# Engineering a Nanobody Interface on an Arginine-Rich Face of a HAD Domain Protein

The target was a HAD domain-containing protein from *Agromyces*. The chosen site poses a mixed chemical problem. Nonpolar residues (V62, P64, P84, L88, P89, I91) offer surface that a binder can bury, but four arginines (R58, R59, R63, R92) surround them, and E90 adds a negative charge. A binder must therefore combine greasy contact with well-placed polar groups. Every structure and every binding effect described here was computed, not measured.

Target sequence: MKLTRILLDIDGTLTSPGAASVWGGELQKATIFVAPYSRADEARIIVEWSPRAIDAIRRIAVRPDVAVAWFSTWGAQAHSVFAPLVGLPEIRYAVLPPNDPLAQTAAWKYVAIADEIFRGSPPLIVIDDRLDDSVLAGIRARAREFGSRFHVVRPDPMVGITPGEVDRITAWVERD

The starting binder was a nanobody, numbered sequentially along the chain shown.

Starting binder sequence: EVQLVESGGGLVQAGGSLRLSCVASGITISRRIMAWYRQPPGNERDWVATIHLGLTLYADSVKGRFTVSRDNAKNTLYLQMNSLEPEDTATYYCWDNLSGIWGQGTLVTVSS

Structure prediction before any mutation:
Amino acid sequence: MKLTRILLDIDGTLTSPGAASVWGGELQKATIFVAPYSRADEARIIVEWSPRAIDAIRRIAVRPDVAVAWFSTWGAQAHSVFAPLVGLPEIRYAVLPPNDPLAQTAAWKYVAIADEIFRGSPPLIVIDDRLDDSVLAGIRARAREFGSRFHVVRPDPMVGITPGEVDRITAWVERD
Amino acid sequence: EVQLVESGGGLVQAGGSLRLSCVASGITISRRIMAWYRQPPGNERDWVATIHLGLTLYADSVKGRFTVSRDNAKNTLYLQMNSLEPEDTATYYCWDNLSGIWGQGTLVTVSS
């Protein structure tokens, strides 16, 4: 079975204050209390999302030719808190973030992407607002070496993923 | 341990109907992406239908004839197959996206 793997971030991708400007409708909003990275204190987090954006992502995630995995500093809470809150399915983690917040720099995501490419085919799509083009050039060269297709979608964190970006992802899945 | 057990297969005449069942244990299917696949004799396993909550997707070859559904209280996935054709002859498998586990399959034979 041919599968396109999608690594999916949350903040600035699925949660953005301006998502209604590109999806229309009204944002949904929830205040949740989650333990932060130190687990010493609970934190109050305000989560806003477009139900239309979430539905578009859900329609990709249910495709038989796609395997979505969480790729977020939310870690296990992407599965236990965020997904049920917004109506996304239970899906696996690509990799859990380091427990130490200081180790949760952009570097851990770049290492995780390189590891996914090393596992080879099928194609890989990463959806994340904070990936640096200069670092990604090396990762793209590695993807070509292993014959793996690698695509990056970098949403504007002020609006999150857009209908056009969803269409582009769908086009890549269908072409590949 | 995740287990998926299909049943309801058998021999049916073209134009007939069957309902397949997949009883799940070791998981709760209500929020899972669950799917049906089929493997025709001598061929690769083909996707048939997928369900998540109220969202359903179907392969073009079965649209309008097959309906995937679930009963969360019984933790059971269903495939209602209507207007069966000889080309629907296959072993039908239930699949859980998260675990990657398949059922053992149930054979459906559609005679002309």
């Amino acid at each position: 079975m041919k599968l396109t793997r999608i690594l999916l971030d949350i903040d600035g991708t699925l949660t953005s204050p301006g998502a209604a400007s590109v999806w229309g409708g009204e944002l949904q909003k929830a205040t949740i209390f989650v333990a932060p990275y130190s687990r010493a204190d609970e934190a109050r987090i305000i989560v806003e999302w477009s139900p239309r954006a979430i539905d578009a992502i859900r329609r990709i995630a249910v495709r038989p030719d796609v395997a979505v995995a969480w790729f977020s500093t939310w870690g296990a809470q992407a599965h236990s808190v965020f997904a049920p809150l917004v109506g996304l399915p239970e899906i696996r983690y690509a990799v859990l973030p380091p427990n130490d917040p200081l180790a949760q720099t952009a570097a851990w995501k770049y290492v995780a992407i390189a590891d996914e490419i090393f596992r080879g085919s099928p194609p890989l799509i990463v959806i994340d607002d904070r990936l640096d083009d200069s670092v990604l050039a090396g990762i793209r060269a590695r993807a070509r070496e292993f014959g793996s297709r690698f695509h990056v979608v970098r949403p504007d964190p002020m609006v999150g993923i857009t209908p056009g970006e969803v269409d582009r992802i769908t086009a890549w899945v269908e072409r590949d | 341990e995740v287990q998926l057990v299909e049943s309801g297969g058998g021999l049916v005449q073209a134009g007939g109907s069957l309902r397949l069942s997949c009883v799940a244990s070791g998981i709760t299917i209500s929020r899972r992406i669950m799917a049906w696949y089929r493997q025709p004799p001598g061929n690769e396993r083909d996707w048939v239908a997928t369900i998540h909550l109220g969202l359903t997707l179907y392969a073009d070859s079965v649209k309008g004839r097959f309906t995937v559904s679930r009963d969360n209280a019984k933790n059971t996935l269903y495939l209602q197959m209507n207007s069966l054709e000889p080309e629907d002859t296959a072993t039908y498998y239930c699949w859980d996206n998260l675990s990657g586990i398949w059922g053992q399959g149930t054979l459906v034979t559609v005679s002309s």

In this first lead, binder residues R31 and R32 met target E90, CDR2 lay over R58 and V62, and L98 in CDR3 covered E90, I91 and R92.

## 1. T50F and L55S

Both mutations fell in CDR2. T50 packed against target V62, while L55 lay against R58, R59 and V62. The mutant was predicted to impair binding severely, and the current lead was retained. The model settled on no reliable arrangement, so no new contacts can be described. Serine's small, polar side chain probably covered V62 less well than leucine, though the share owed to T50F is unknown.

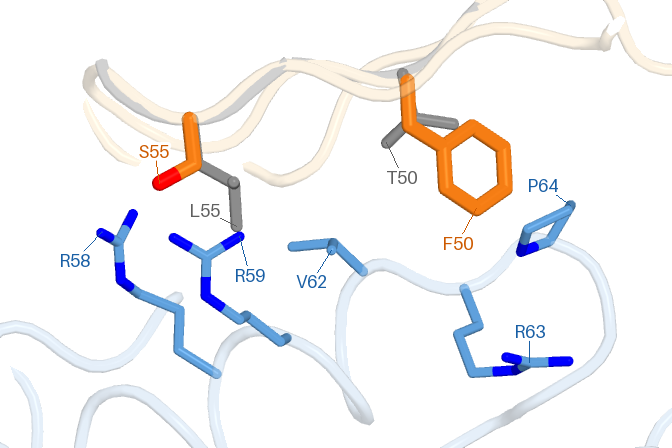
T50F and L55S (orange; old side chains gray) laid onto the earlier pose, near target R58, R59, V62, R63 and P64 (blue). Only one of the repeated predictions is pictured each time, with dashes for its possible hydrogen bonds; only those that persist from model to model count as bonds in the text.

## 2. I33L and L55M

I33, in CDR1, packed on target V62 and P89; L55 again touched R58, R59 and V62. Both mutations exchanged one nonpolar side chain for another. Even so, the pair was predicted to be very harmful, and neither was carried forward. Its binding pose could not be trusted, and the earlier contacts do not explain why such mild changes cost so much.

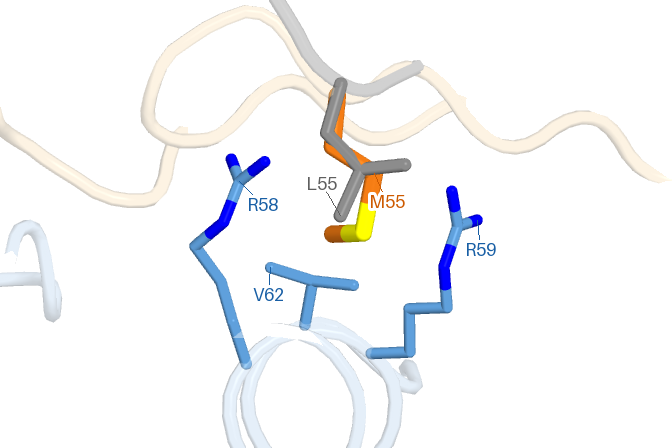
L55M laid onto the earlier pose, near target R58, R59 and V62.

## 3. L53F and L98G

L53, in CDR2, only grazed target R58 and G87. L98, in CDR3, packed on E90, I91 and R92. This mutant ranked far lower than the current lead, which stayed in place. No dependable pose emerged. Glycine has no side chain with which to replace leucine's contacts, a likely contributor to the predicted loss, but L53F was not tested separately.

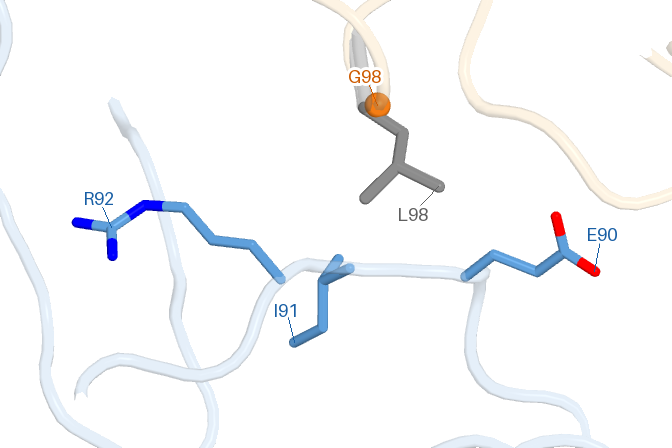
L98G laid onto the earlier pose, near target E90, I91 and R92.

## 4. R31E and L98E

The side chain of R31 hydrogen-bonded to the backbone of target A83 and L88 and packed on P84 and E90; a backbone-to-backbone hydrogen bond also joined R31 to E90. L98 covered E90, I91 and R92. Replacing both with glutamate was predicted to be severely harmful, and the lead did not change. The model gave no trustworthy interface. Two new negative charges near E90 would be expected to repel it, which may account for the result.

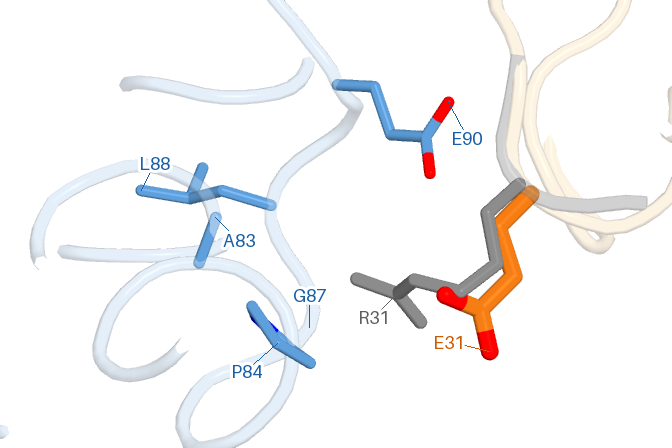
R31E laid onto the earlier pose, near target A83, P84, G87, L88 and E90.

## 5. R31Y and L55F

R31 held the same contacts with A83, P84, L88 and E90, and L55 those with R58, R59 and V62. The double mutant was predicted to impair binding by a wide margin and was set aside. Its pose was unresolved. Tyrosine lacks arginine's positive charge, so a weaker attraction to E90 is one plausible cause; L55F remains another suspect.

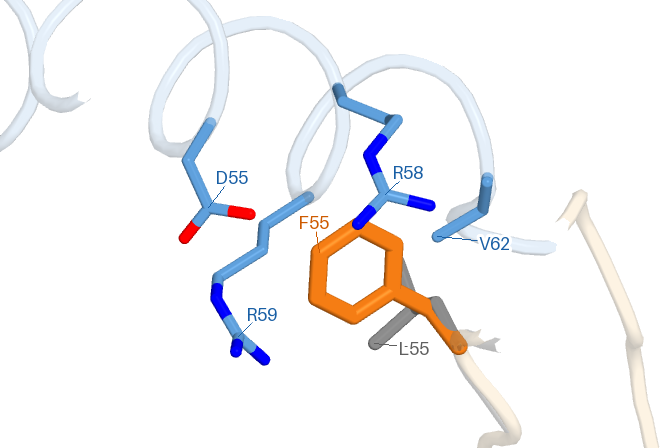
L55F laid onto the earlier pose, near target D55, R58, R59 and V62.

## 6. R31H and L55F

The same two positions changed again, this time with histidine in place of R31's long, charged side chain. L55F again replaced the leucine over R58, R59 and V62. The mutant ranked far below the current lead, which was kept. Once more, no binding mode was predicted with confidence. Histidine is shorter and usually carries less positive charge than arginine, which may have weakened the contacts near E90, but the shared L55F prevents a firm assignment.

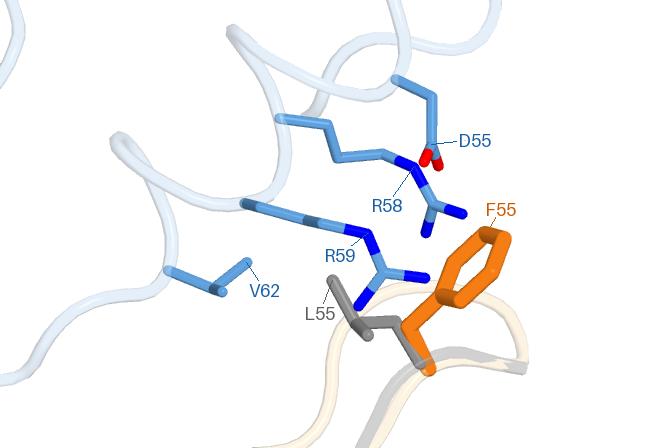
L55F in the second R31 and L55 mutant, laid onto the earlier pose near target D55, R58, R59 and V62.

## 7. N97K and L98F

Both mutations lay in CDR3. N97 had no steady contact with the target, whereas L98 packed on E90, I91 and R92. Together they were predicted to improve binding greatly, and the mutant became the current lead. The K97 side chain hydrogen-bonded to the backbone of A61, R63 and V66. F98 kept leucine's contacts, added H79, and formed a hydrogen bond to R92 through its own backbone. The larger aromatic surface and the new lysine bonds both offer likely reasons, but their contributions were not separated.

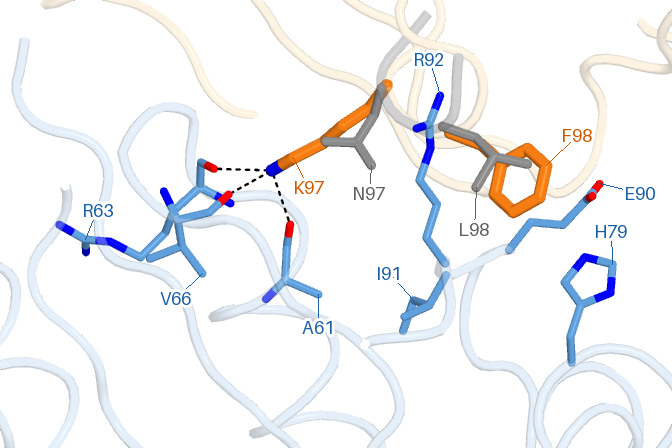
N97K and L98F with target A61, R63, V66, H79, E90, I91 and R92.

## 8. T50Q and F98Y

T50 packed on target V62. F98 packed on H79, E90, I91 and R92, with its backbone bonded to R92. The new pair was predicted to be strongly harmful, so both residues were left as they were. The model could not place the mutant reliably. Glutamine is a poor polar match for nonpolar V62, which may have contributed; the effect of tyrosine's added hydroxyl cannot be isolated.

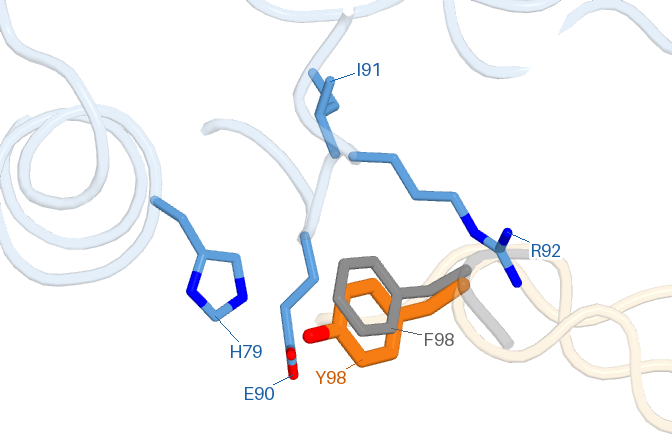
F98Y laid onto the earlier pose, near target H79, E90, I91 and R92.

## 9. L57P and K97E

L57, in CDR2, packed on target V62, and the K97 side chain hydrogen-bonded to the backbone of A61, R63 and V66. The mutant ranked far lower, and the current lead survived unchanged. Its interface was too uncertain to interpret. K97E reversed the charge at a position where lysine made several polar contacts, probably a poor exchange, although L57P may also have done damage.

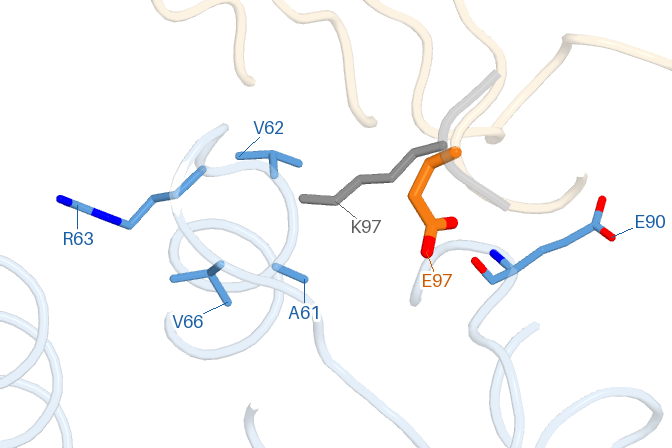
K97E laid onto the earlier pose, near target A61, V62, R63, V66 and E90.

## 10. L53V and L57F

L53 made slight contact with target R58 and G87; L57 packed on V62. These mutations were predicted to impair binding severely and were not adopted. The binder moved to a different place on the target: V53 packed on F118 and formed a backbone hydrogen bond to R142, while F57 packed on Y110 and V135. The contacts record this move but do not reveal which mutation caused it.

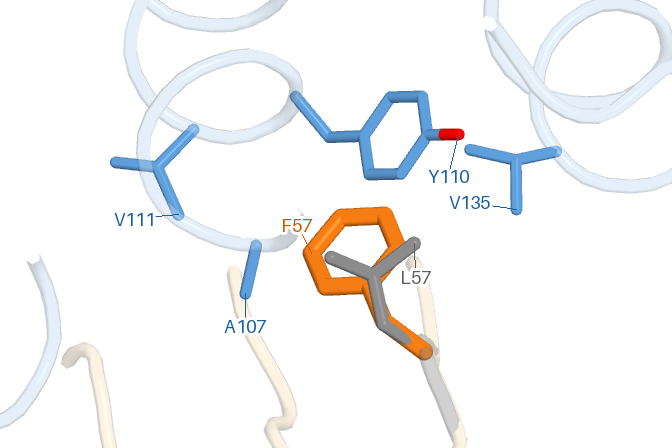
L57F in the new pose, with the old binder overlaid and target A107, Y110, V111 and V135 drawn.

## 11. L57Y and F98T

L57 still packed on target V62, and F98 on H79, E90, I91 and R92. The mutant was predicted to be far worse than the current lead, which remained the reference. No convincing arrangement was found. Threonine is much smaller than phenylalanine and not aromatic, so lost surface at position 98 is a reasonable suspect. The pairing leaves L57Y unjudged.

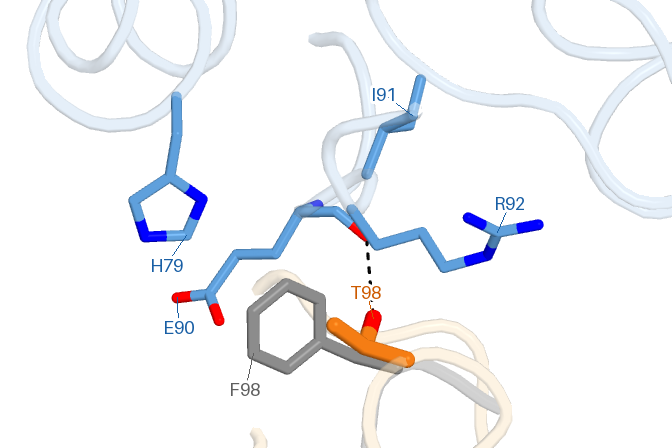
F98T with target H79, E90, I91 and R92.

## 12. L53Y and L57G

L53 lay at the edge of R58 and G87, while L57 packed on V62. This pair ranked lower, a plain rather than drastic predicted loss, and was discarded. Y53 made only slight contact with R58, and G57 had no steady target contact. Elsewhere, R31 gained packing on E90 but lost its hydrogen bond to the L88 backbone, and H52 no longer packed on V62. The missing side chain at position 57 probably contributed by uncovering V62.

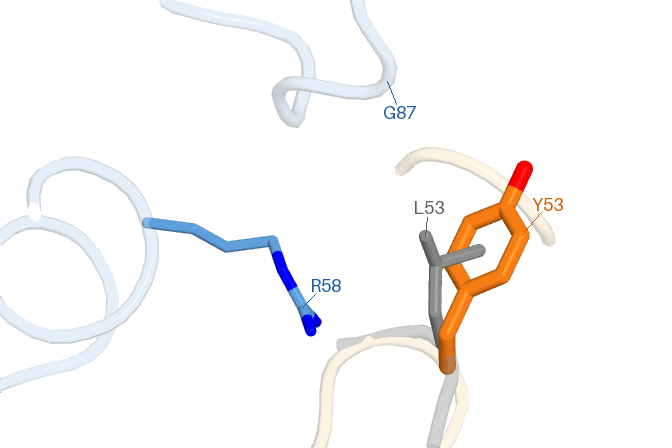
L53Y with target R58 and G87.

## 13. R31Y and F98H

In the current lead, R31 packed on target P84 and its side chain hydrogen-bonded to the L88 backbone. F98 packed on H79, E90, I91 and R92. Changing both was predicted to be very harmful, and the mutant was rejected. Its pose remained unsettled. Histidine is smaller and more polar than phenylalanine, perhaps a poorer fit for this contact, but the loss of R31 could matter as much.

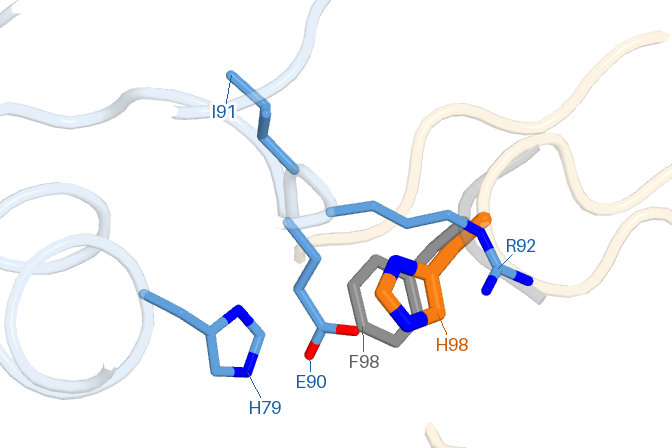
F98H with target H79, E90, I91 and R92.

## 14. H52F and L53R

H52 hydrogen-bonded to target R58 through both its backbone and its side chain, and packed on R58, V62 and P89. L53 made little contact with R58 and G87. The pair was predicted to improve binding clearly, and both mutations entered the current lead. F52 packed on R58, L88 and P89, giving up the hydrogen bonds and V62; R53 lay loosely near G87. R31 gained packing on E90 but lost its bond to the L88 backbone. Phenylalanine's nonpolar ring probably suited L88 and P89, though L53R was not tested alone.

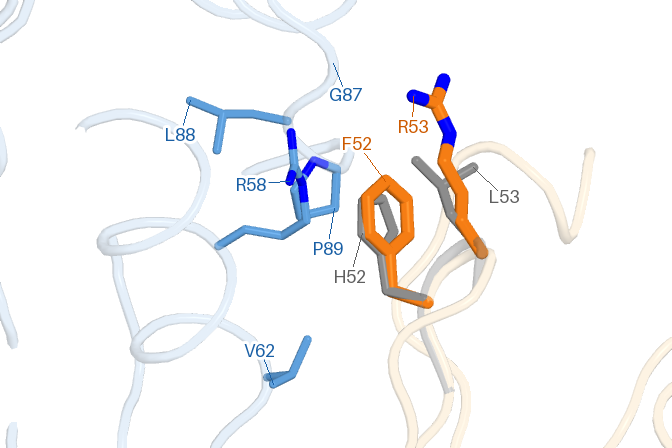
H52F and L53R with target R58, V62, G87, L88 and P89.

## 15. L55I and L57Y

L55 packed on target R58, R59 and V62, and L57 on V62. This mutant ranked higher, a plain predicted improvement, and replaced the current lead. I55 preserved all three contacts. Y57 packed on V62, R63 and P64, and its side chain hydrogen-bonded to the R59 backbone. F52 also regained V62, while R53 came close to the like-charged R58, a possible drawback. Tyrosine's combination of aromatic surface and a polar group is a likely source of the gain, but L55I may have helped.

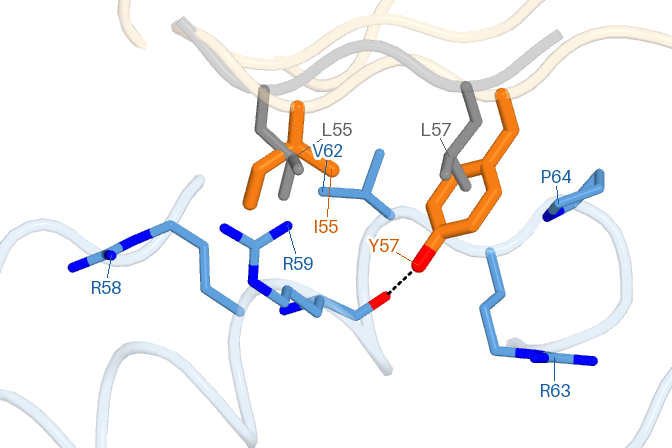
L55I and L57Y with target R58, R59, V62, R63 and P64.

## 16. I33V and F98W

I33 packed on target A61, V62 and P89; F98 retained its contacts with H79, E90, I91 and R92. The mutant was predicted to impair binding severely, leaving the lead intact. V33 lost A61 but kept V62 and P89, while W98 reproduced all of phenylalanine's listed contacts, including the backbone bond to R92. The smaller valine may have cost some packing, but the contacts do not explain so large a drop.

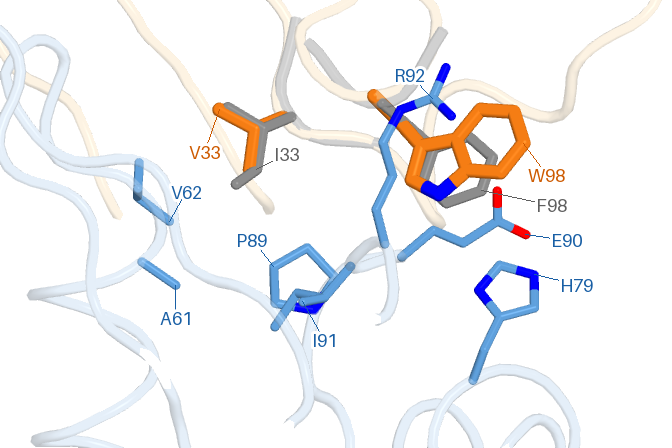
I33V and F98W with target A61, V62, H79, P89, E90, I91 and R92.

## The overall best design

The best-ranked design was the L55I and L57Y mutant, which also carried N97K, L98F, H52F and L53R. It ranked far above the starting binder, with a confidently predicted interface.

Final binder sequence: EVQLVESGGGLVQAGGSLRLSCVASGITISRRIMAWYRQPPGNERDWVATIFRGITYYADSVKGRFTVSRDNAKNTLYLQMNSLEPEDTATYYCWDKFSGIWGQGTLVTVSS

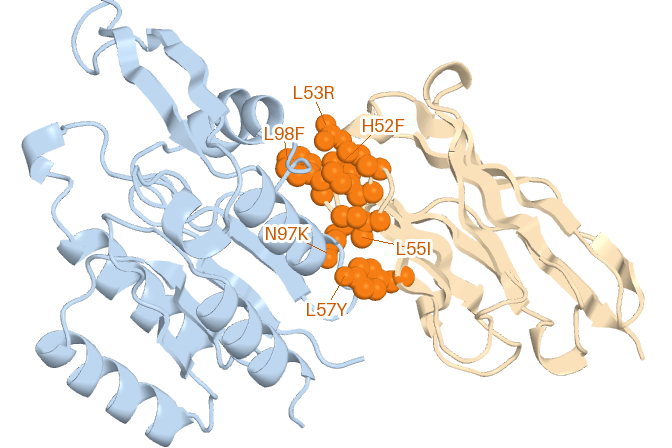
The whole final complex, with the target pale blue, the binder pale orange, and side chains that differ from the start shown as orange spheres.

## What this target wants from a binder

The predictions favor a nonpolar core bordered by selective polar contacts. In CDR3, they favor phenylalanine at 98 against H79, E90, I91 and R92, and lysine at 97 to reach the backbone of A61, R63 and V66. Glycine, glutamate, tyrosine, threonine, histidine and tryptophan at 98 all appeared in losing pairs, so close resemblance to phenylalanine was no guarantee.

In CDR2, the favored residues are phenylalanine at 52, isoleucine at 55 and tyrosine at 57. Serine, methionine and phenylalanine at 55 fared badly, as did proline, phenylalanine and glycine at 57. Y57 itself failed beside F98T but succeeded beside L55I, so partners matter. Arginine at 53 is a more tentative choice: it contacts G87 but sits near R58. T50, modest in size, was best left in place.

In CDR1, the predictions favor keeping I33 against A61, V62 and P89, and arginines at 31 and 32 facing E90. Every replacement tried at 31 lost; R32 was never varied. The main things to avoid are negative charge at 31, 97 or 98, and lost side-chain surface at 57 or 98. Since all mutations were made in pairs, these remain predicted tendencies, not isolated effects.